The starting design was an 86-residue minibinder that lay with its third and fourth helices against a strand-rich face of molybdopterin converting factor subunit 1 from Sphingomonas sp.

Target: MRLLYFGRLAEVAGSRGGEVAVPDGIATVAALRDWIDREQPELGAALAGSTVRVVIADAYAADDHPLAGVTEIAFIPPVSGG

Starting design: SRRAAAARARRILRRARRTGNYRAARRELLRLRRRFLASLAFSGSSSSSPSLSLRYVLVFFAVVGMSVERGEEGVPDALFDDVVRQ

Backbone model:
């Protein structure tokens, strides 16, 4: 599964993204946020804000969106001035 | 170029917000995406998996398209900057 980080999120993650082996027990977007929080606490905190959006298959995904068959997830920082 | 594509996408979004014609803007964005993808195929990449910069551009177009479709708030400037920096 490919994870992509945009803007400030990439700086916090230390990378723009890449292929990540997500454990099979991680079934939803919410579970993925929790897993990232465990692996990289600073990144997990940055993703926990309700203003960070998630894009799957060219659409915004809710926290209950299933990850089965998902090949890519993008984290989009909130809209802010400048 | 990615810089030119980002600048054009930004102009398409601004025009849509001004005129309210989001359907036309969506068509223009899809056309821009198609042209950009065609230019990447010309570069001759034979990788078995898509490059990170290609994925960034595709997500960028998806986000801009959703902003246009919903007729609302701007796209984060960081997305435009990320696409240029790829």
């Amino acid at each position: 599964m490919r994870l992509l980080y945009f803007g400030r999120l990439a700086e916090v993650a230390g990378s723009r993204g890449g292929e990540v082996a997500v454990p099979d027990g991680i079934a939803t977007v919410a579970a993925l946020r929790d897993w990232i929080d465990r692996e990289q606490p600073e990144l997990g905190a940055a993703l926990a804000g309700s203003t960070v959006r998630v894009v799957i298959a060219d659409a915004y995904a809710a926290d209950d969106h299933p990850l089965a068959g998902v090949t890519e997830i993008a984290f989009i920082p909130p809209v802010s001035g400048g | 170029s990615r810089r030119a594509a980002a600048a054009r996408a930004r102009r398409i979004l601004r025009r849509a917000r001004r005129t309210g014609n989001y359907r036309a803007a969506r068509r223009e964005l899809l056309r821009l995406r198609r042209r950009f993808l065609a230019s990447l195929a010309f570069s001759g990449s034979s990788s078995s998996s898509p490059s990170l910069s290609l994925r960034y551009v595709l997500v960028f177009f998806a986000v801009v398209g959703m902003s246009v479709e919903r007729g609302e708030e701007g796209v984060p400037d960081a997305l435009f900057d990320d696409v240029v920096r790829q």

Along helix 3, binder L52, Y56, V59 and V63 covered a largely nonpolar patch that included target L4, F6, A74 and I76. Binder R55 formed a salt bridge with target E72, and binder M66 rested on the target loop from D58 to Y60. From helix 4, binder L79 and D82 also met target F6. All structures here were predicted, and every verdict on binding was computed from them rather than measured. Each mutant was built on, and compared with, the best design so far, called the reference. Replacements always refer to the binder.

The first mutant combined V59→F, R85→M and Q86→K, and its predicted binding was severely impaired. No reliable pose emerged. V59 had fitted against target F6 and A74, where a phenyl ring may have been too bulky, although the replacements beside target R16 could also have contributed.

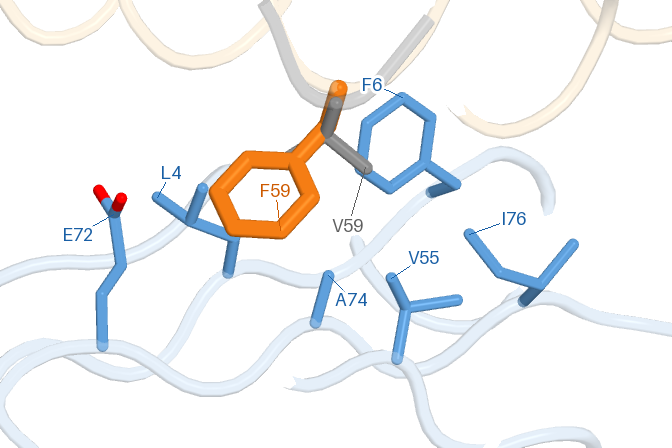
V59→F near target F6, A74 and I76, with the old side chain in gray, the new one in orange and target residues in blue. The close-ups each come from a single predicted structure, whose polar contacts are dashed; the text counts only contacts that most of the models share.

With S45→L and E73→P, the next mutant was predicted to come out level with the reference. Position 45 made no lasting contact, and the proline gave up only a glancing touch on target R53. Neither loop replacement was kept.

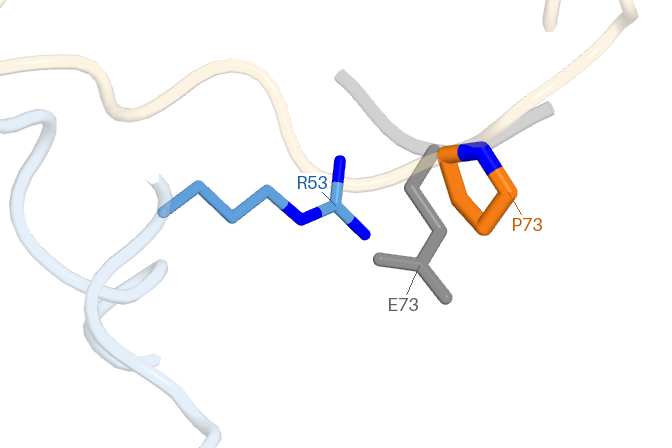
E73→P beside target R53.

Once R55→Y, Y56→W, L79→Y and Q86→W were made, the binder was expected to grip far more loosely. It could not be placed with confidence. Tyrosine could not reproduce the salt bridge from R55 to target E72, and larger rings at 56 and 79 may have crowded target F6.

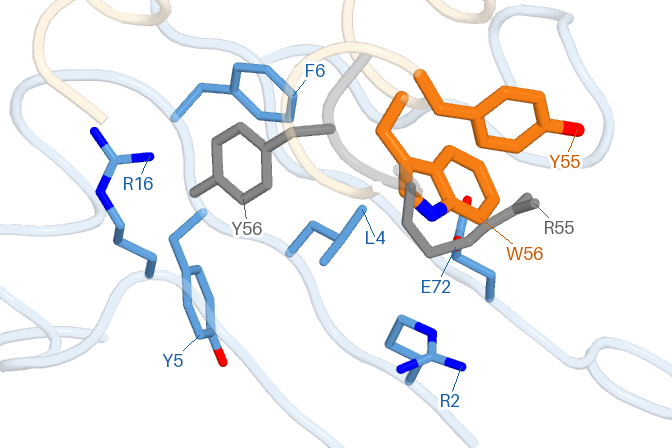
Y56→W and R55→Y overlaid on the earlier pose, near target R2, F6, R16 and E72.

Under R55→I, D82→N and R85→E, the modelled interface became much weaker. Again there was no dependable pose. Glutamate at 85 might have suited target R16 better than arginine did, but the mutant also lost the charge that paired with target E72 and altered D82, which had hydrogen-bonded to the backbone of target G7.

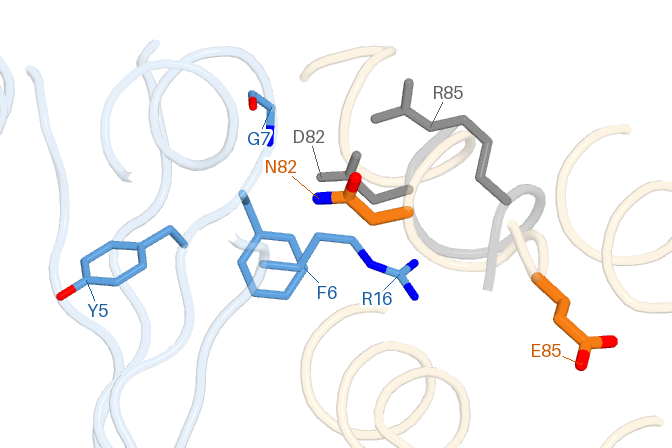
D82→N and R85→E near target F6, G7 and R16.

According to the model, Y56→V, E72→D and L79→K probably did great harm to recognition. The pose was uncertain. Binder E72 had made no steady contact, whereas Y56 and L79 had both leaned on target F6. Shrinking one and charging the other plausibly stripped that ring of its nonpolar cover.

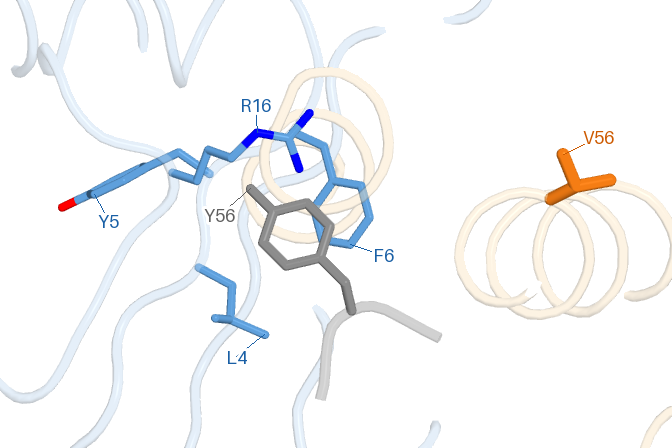
Y56→V overlaid on the earlier pose, near target L4, Y5, F6 and R16.

The mutant carrying Y56→F, G65→I and E73→P was expected to bind more tightly than the reference. Phenylalanine gave up the tyrosine's hydrogen bonds to the backbone of target Y5 and R16, but packed against target L4 and Y5 as well as F6 and R16. This suggested that the site valued the ring more than its hydroxyl. I65 and P73 made no steady contact, though replacing glycine may have firmed up helix 3, so the credit could not be assigned. This mutant became the reference.

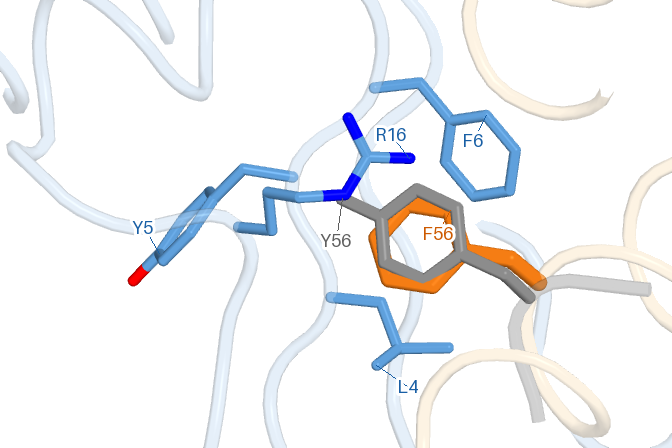
Y56→F among target L4, Y5, F6 and R16.

Predicted binding was greatly impaired by R55→T and V63→A. The mutant had no trustworthy pose. Threonine offered no charge to target E72, and alanine was probably too short to replace valine against target I76.

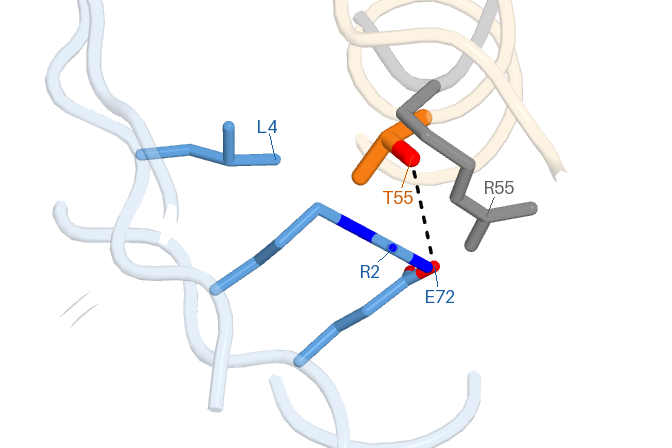
R55→T near target R2, L4 and E72.

A mutant with R55→Q, P76→S and L79→I was predicted to fall far behind the reference. Its position on the target was unresolved. Glutamine kept some of arginine's length but none of its charge. The other replacements changed a proline that had rested on target P78 and V79 and reshaped the side chain against target F6 and I76, so the lost salt bridge was only one possible cause.

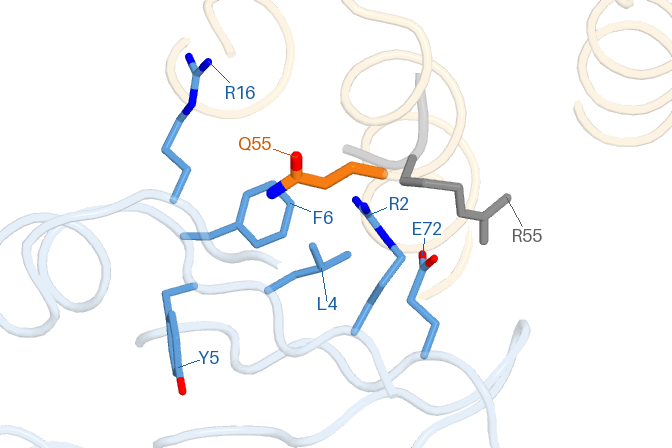
R55→Q near target R2, L4 and E72.

With F42→A, S43→A, P50→Y and M66→L in place, the computed grip tightened. Of these positions, only 66 touched the target. Leucine kept methionine's packing on target A59 and Y60 but left D58. Elsewhere, binder R70 gained contact with target Y60, while binder P76 lost target P78 and V79. Leucine may have suited the loop better, or the distant replacements may have helped the fold. All four were carried forward.

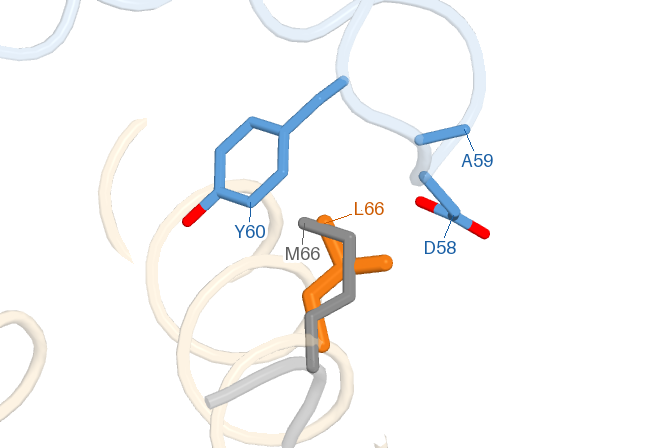
M66→L against target D58, A59 and Y60.

L52→A and R70→K made the modelled interface weaker. L52 had touched target G17 and R70 had lain on target Y60, and neither new residue held a steady contact. The shorter side chains apparently fell short at both ends of helix 3.

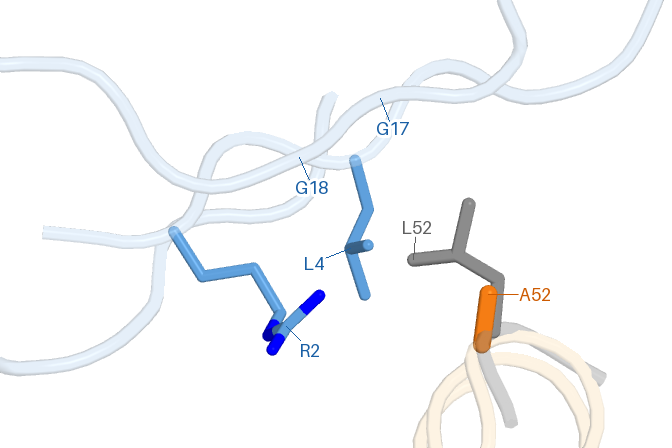
L52→A near target L4 and G17.

In the model, L29→M, R33→F, L52→R and F80→Y probably impaired recognition severely. No convincing pose was found. Phenylalanine removed a salt bridge between binder R33 and target D58, and arginine at 52 would have brought positive charge near target R2. Positions 29 and 80 had made no steady contact but might have mattered to the fold.

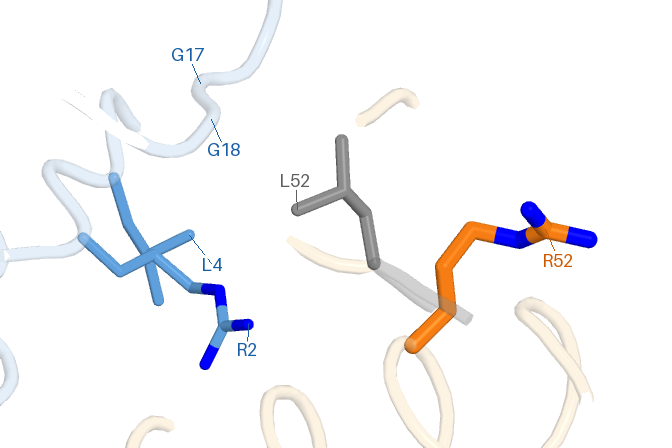
L52→R overlaid on the earlier pose, near target R2, L4 and G17.

Tighter binding was expected of the mutant with L54→D and F60→Y. Neither helix 3 position had a lasting contact with the target before or after, so the contacts did not explain the gain. Both replacements joined the reference.

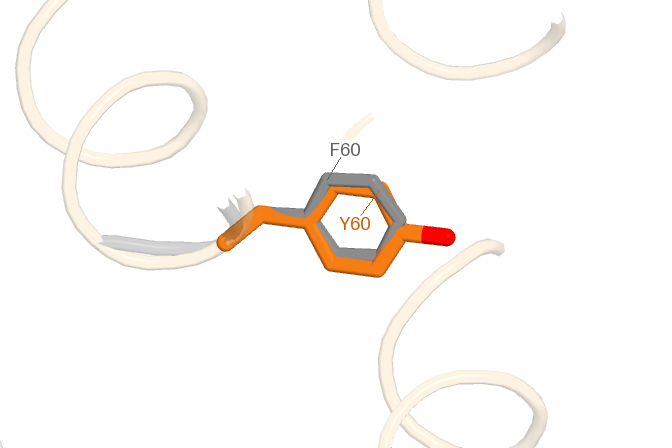
F60→Y, with no target residue close enough to be shown.

In terms of predicted binding, the mutant with L52→F, A62→G and R70→K was impaired. Phenylalanine kept leucine's contacts with target L4, R16 and G17 and reached target R2 and G18 too. However, glycine only grazed target D58, where alanine had packed, and lysine again lost target Y60. Wider contact at 52 evidently did not outweigh these losses, if it helped at all.

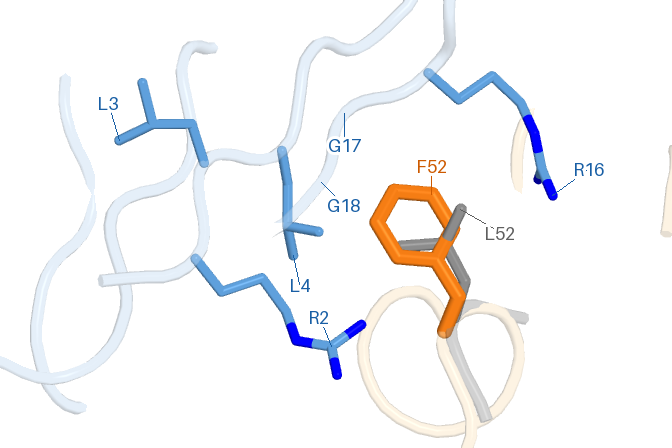
L52→F among target R2, L4, R16, G17 and G18.

S51→Y with L52→N was predicted to come out behind the reference. Position 51 stayed clear of the target, while asparagine gave up the packing on target L4, R16 and G17 for a faint touch on R2. A short polar side chain seemed a poor substitute for leucine there.

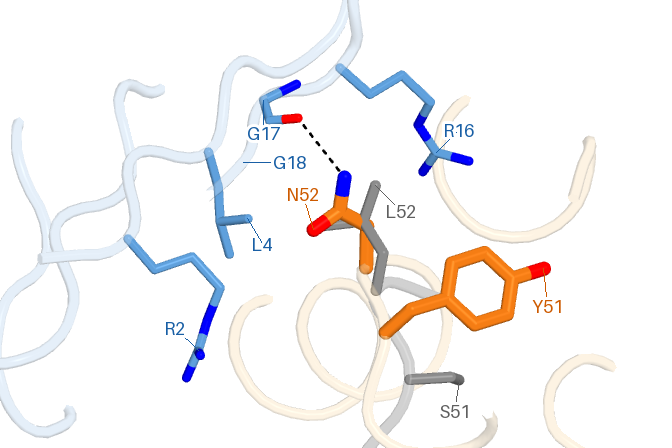
L52→N and S51→Y near target R2, L4, R16 and G17.

Once L32→A, A38→R and S45→L were made, the binder was expected to hold the target more tightly. None of these positions made steady contact, leaving the gain unexplained by the interface. S45→L had appeared earlier in a neutral mutant, which hinted at an indirect effect of the helix 2 replacements. All three were retained.

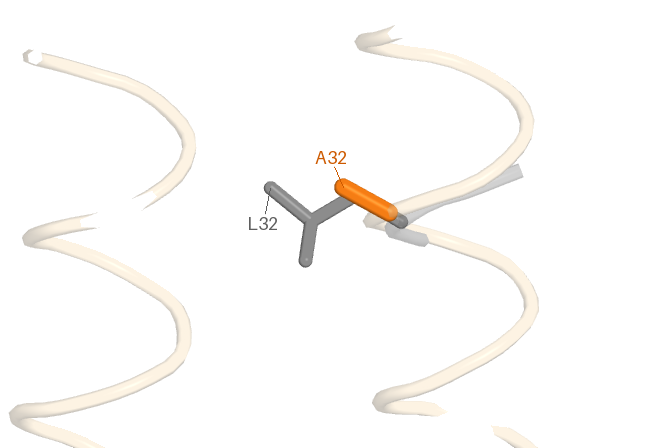
L32→A, with no target residue near enough to be drawn.

Under S53→D and A62→G, the computed interface weakened. Aspartate turned a hydrogen bond with target R16 into a salt bridge, and binder D82 gained a backbone hydrogen bond to the same arginine. Glycine, however, again nearly lost target D58 and may have loosened the helix. An attractive new charge pair was therefore no guarantee of a better design.

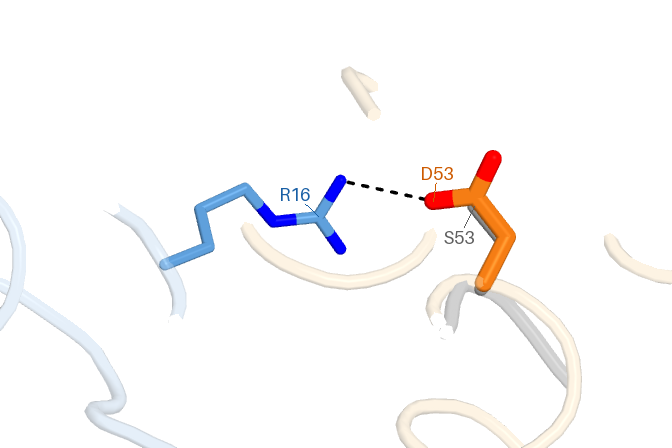
S53→D beside target R16.

By the model's account, L52→W, V59→E, L66→A and R70→F probably damaged recognition badly. Tryptophan reached target R2 and G18 but left R16, while A66 and F70 both kept contact with target Y60. Glutamate at 59 placed a negative charge against nonpolar target L4, F6 and A74 and near acidic target E72, a likely penalty. Despite new contacts elsewhere, binder R55 lost its salt bridge and binder S53 its hydrogen bond.

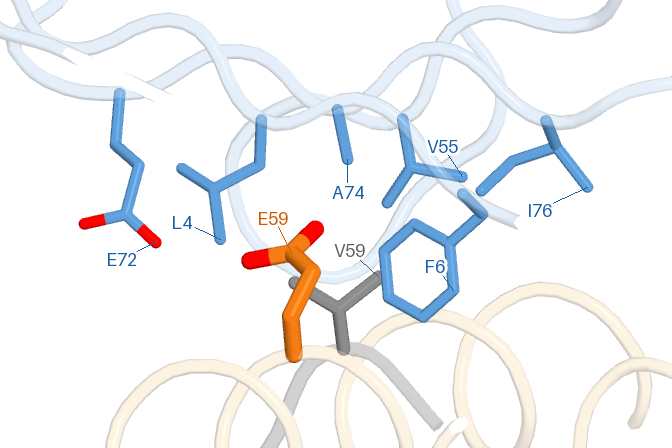
V59→E among target L4, F6, E72 and A74.

The mutant with R55→F, L58→Y, R70→F and E72→Y was expected to bind much more weakly. F55 packed on target R2 and E72 but could form no salt bridge. Y72 lost the bridge that binder E72 had by then formed with target R53, and F70 left target Y60. A new hydrogen bond from binder Y58 to target D58 apparently could not make up for these losses.

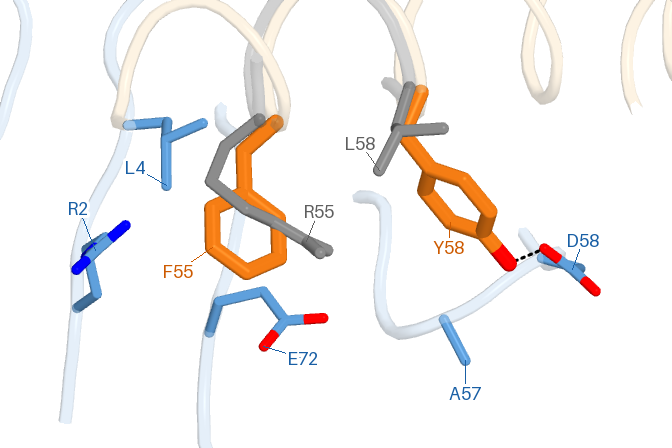
R55→F and L58→Y near target R2, D58 and E72.

Predicted binding was impaired by L52→M, R55→K and V63→T. Methionine preserved leucine's contacts and added target R2. Lysine kept the salt bridge with target E72 but no longer packed on R2, and threonine merely brushed target I76, on which valine had packed. Even conservative replacements seemed to cost close fit, though their effects could not be separated.

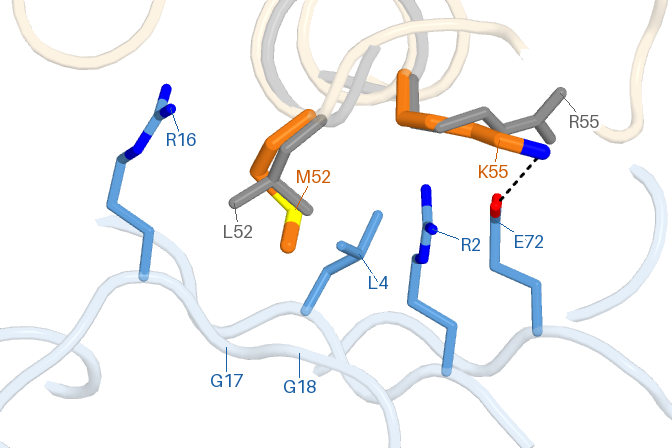
L52→M and R55→K near target R2, L4, R16 and E72.

The best design overall was thus the reference completed by L32→A, A38→R and S45→L. It also carried F42→A, S43→A, P50→Y, L54→D, Y56→F, F60→Y, G65→I, M66→L and E73→P. Its interface was modelled with confidence, and its predicted binding was far better than that of the start.

Final design: SRRAAAARARRILRRARRTGNYRAARRELLRARRRFLRSLAAAGLSSSSYSLSDRFVLVYFAVVILSVERGEPGVPDALFDDVVRQ

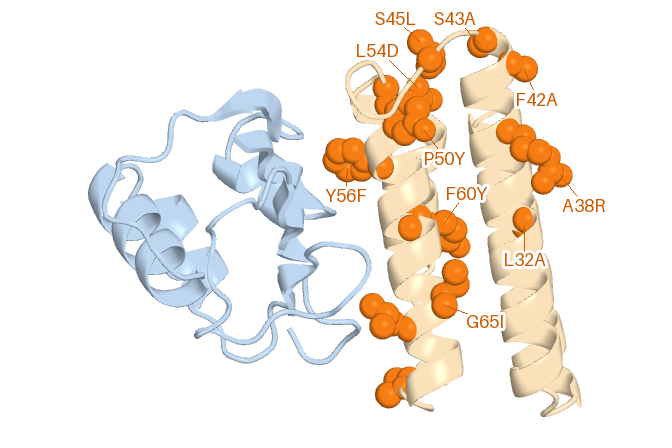
The final complex, with the target in pale blue, the binder in pale orange and side chains that differ from the start as orange spheres.

For this target, the predictions favored a close-fitting nonpolar stripe on the binder: leucine at 52 against target L4 and G17, phenylalanine at 56 and leucine at 79 around target F6, valines at 59 and 63 against target A74 and I76, and leucine at 66 on target A59 and Y60. Around it, they favored arginine at 55 paired with target E72, alanine at 62 against target D58 and arginine at 70 on target Y60. Salt bridges from binder R33 to target D58 and binder E72 to target R53 completed the rim, along with hydrogen bonds from binder S53 and D82. Because replacements always came in groups, each preference remained an inference. The predictions argued against putting charged or small polar side chains into the stripe, shortening it or enlarging it indiscriminately, placing glycine at 62, and giving up the arginine at 55.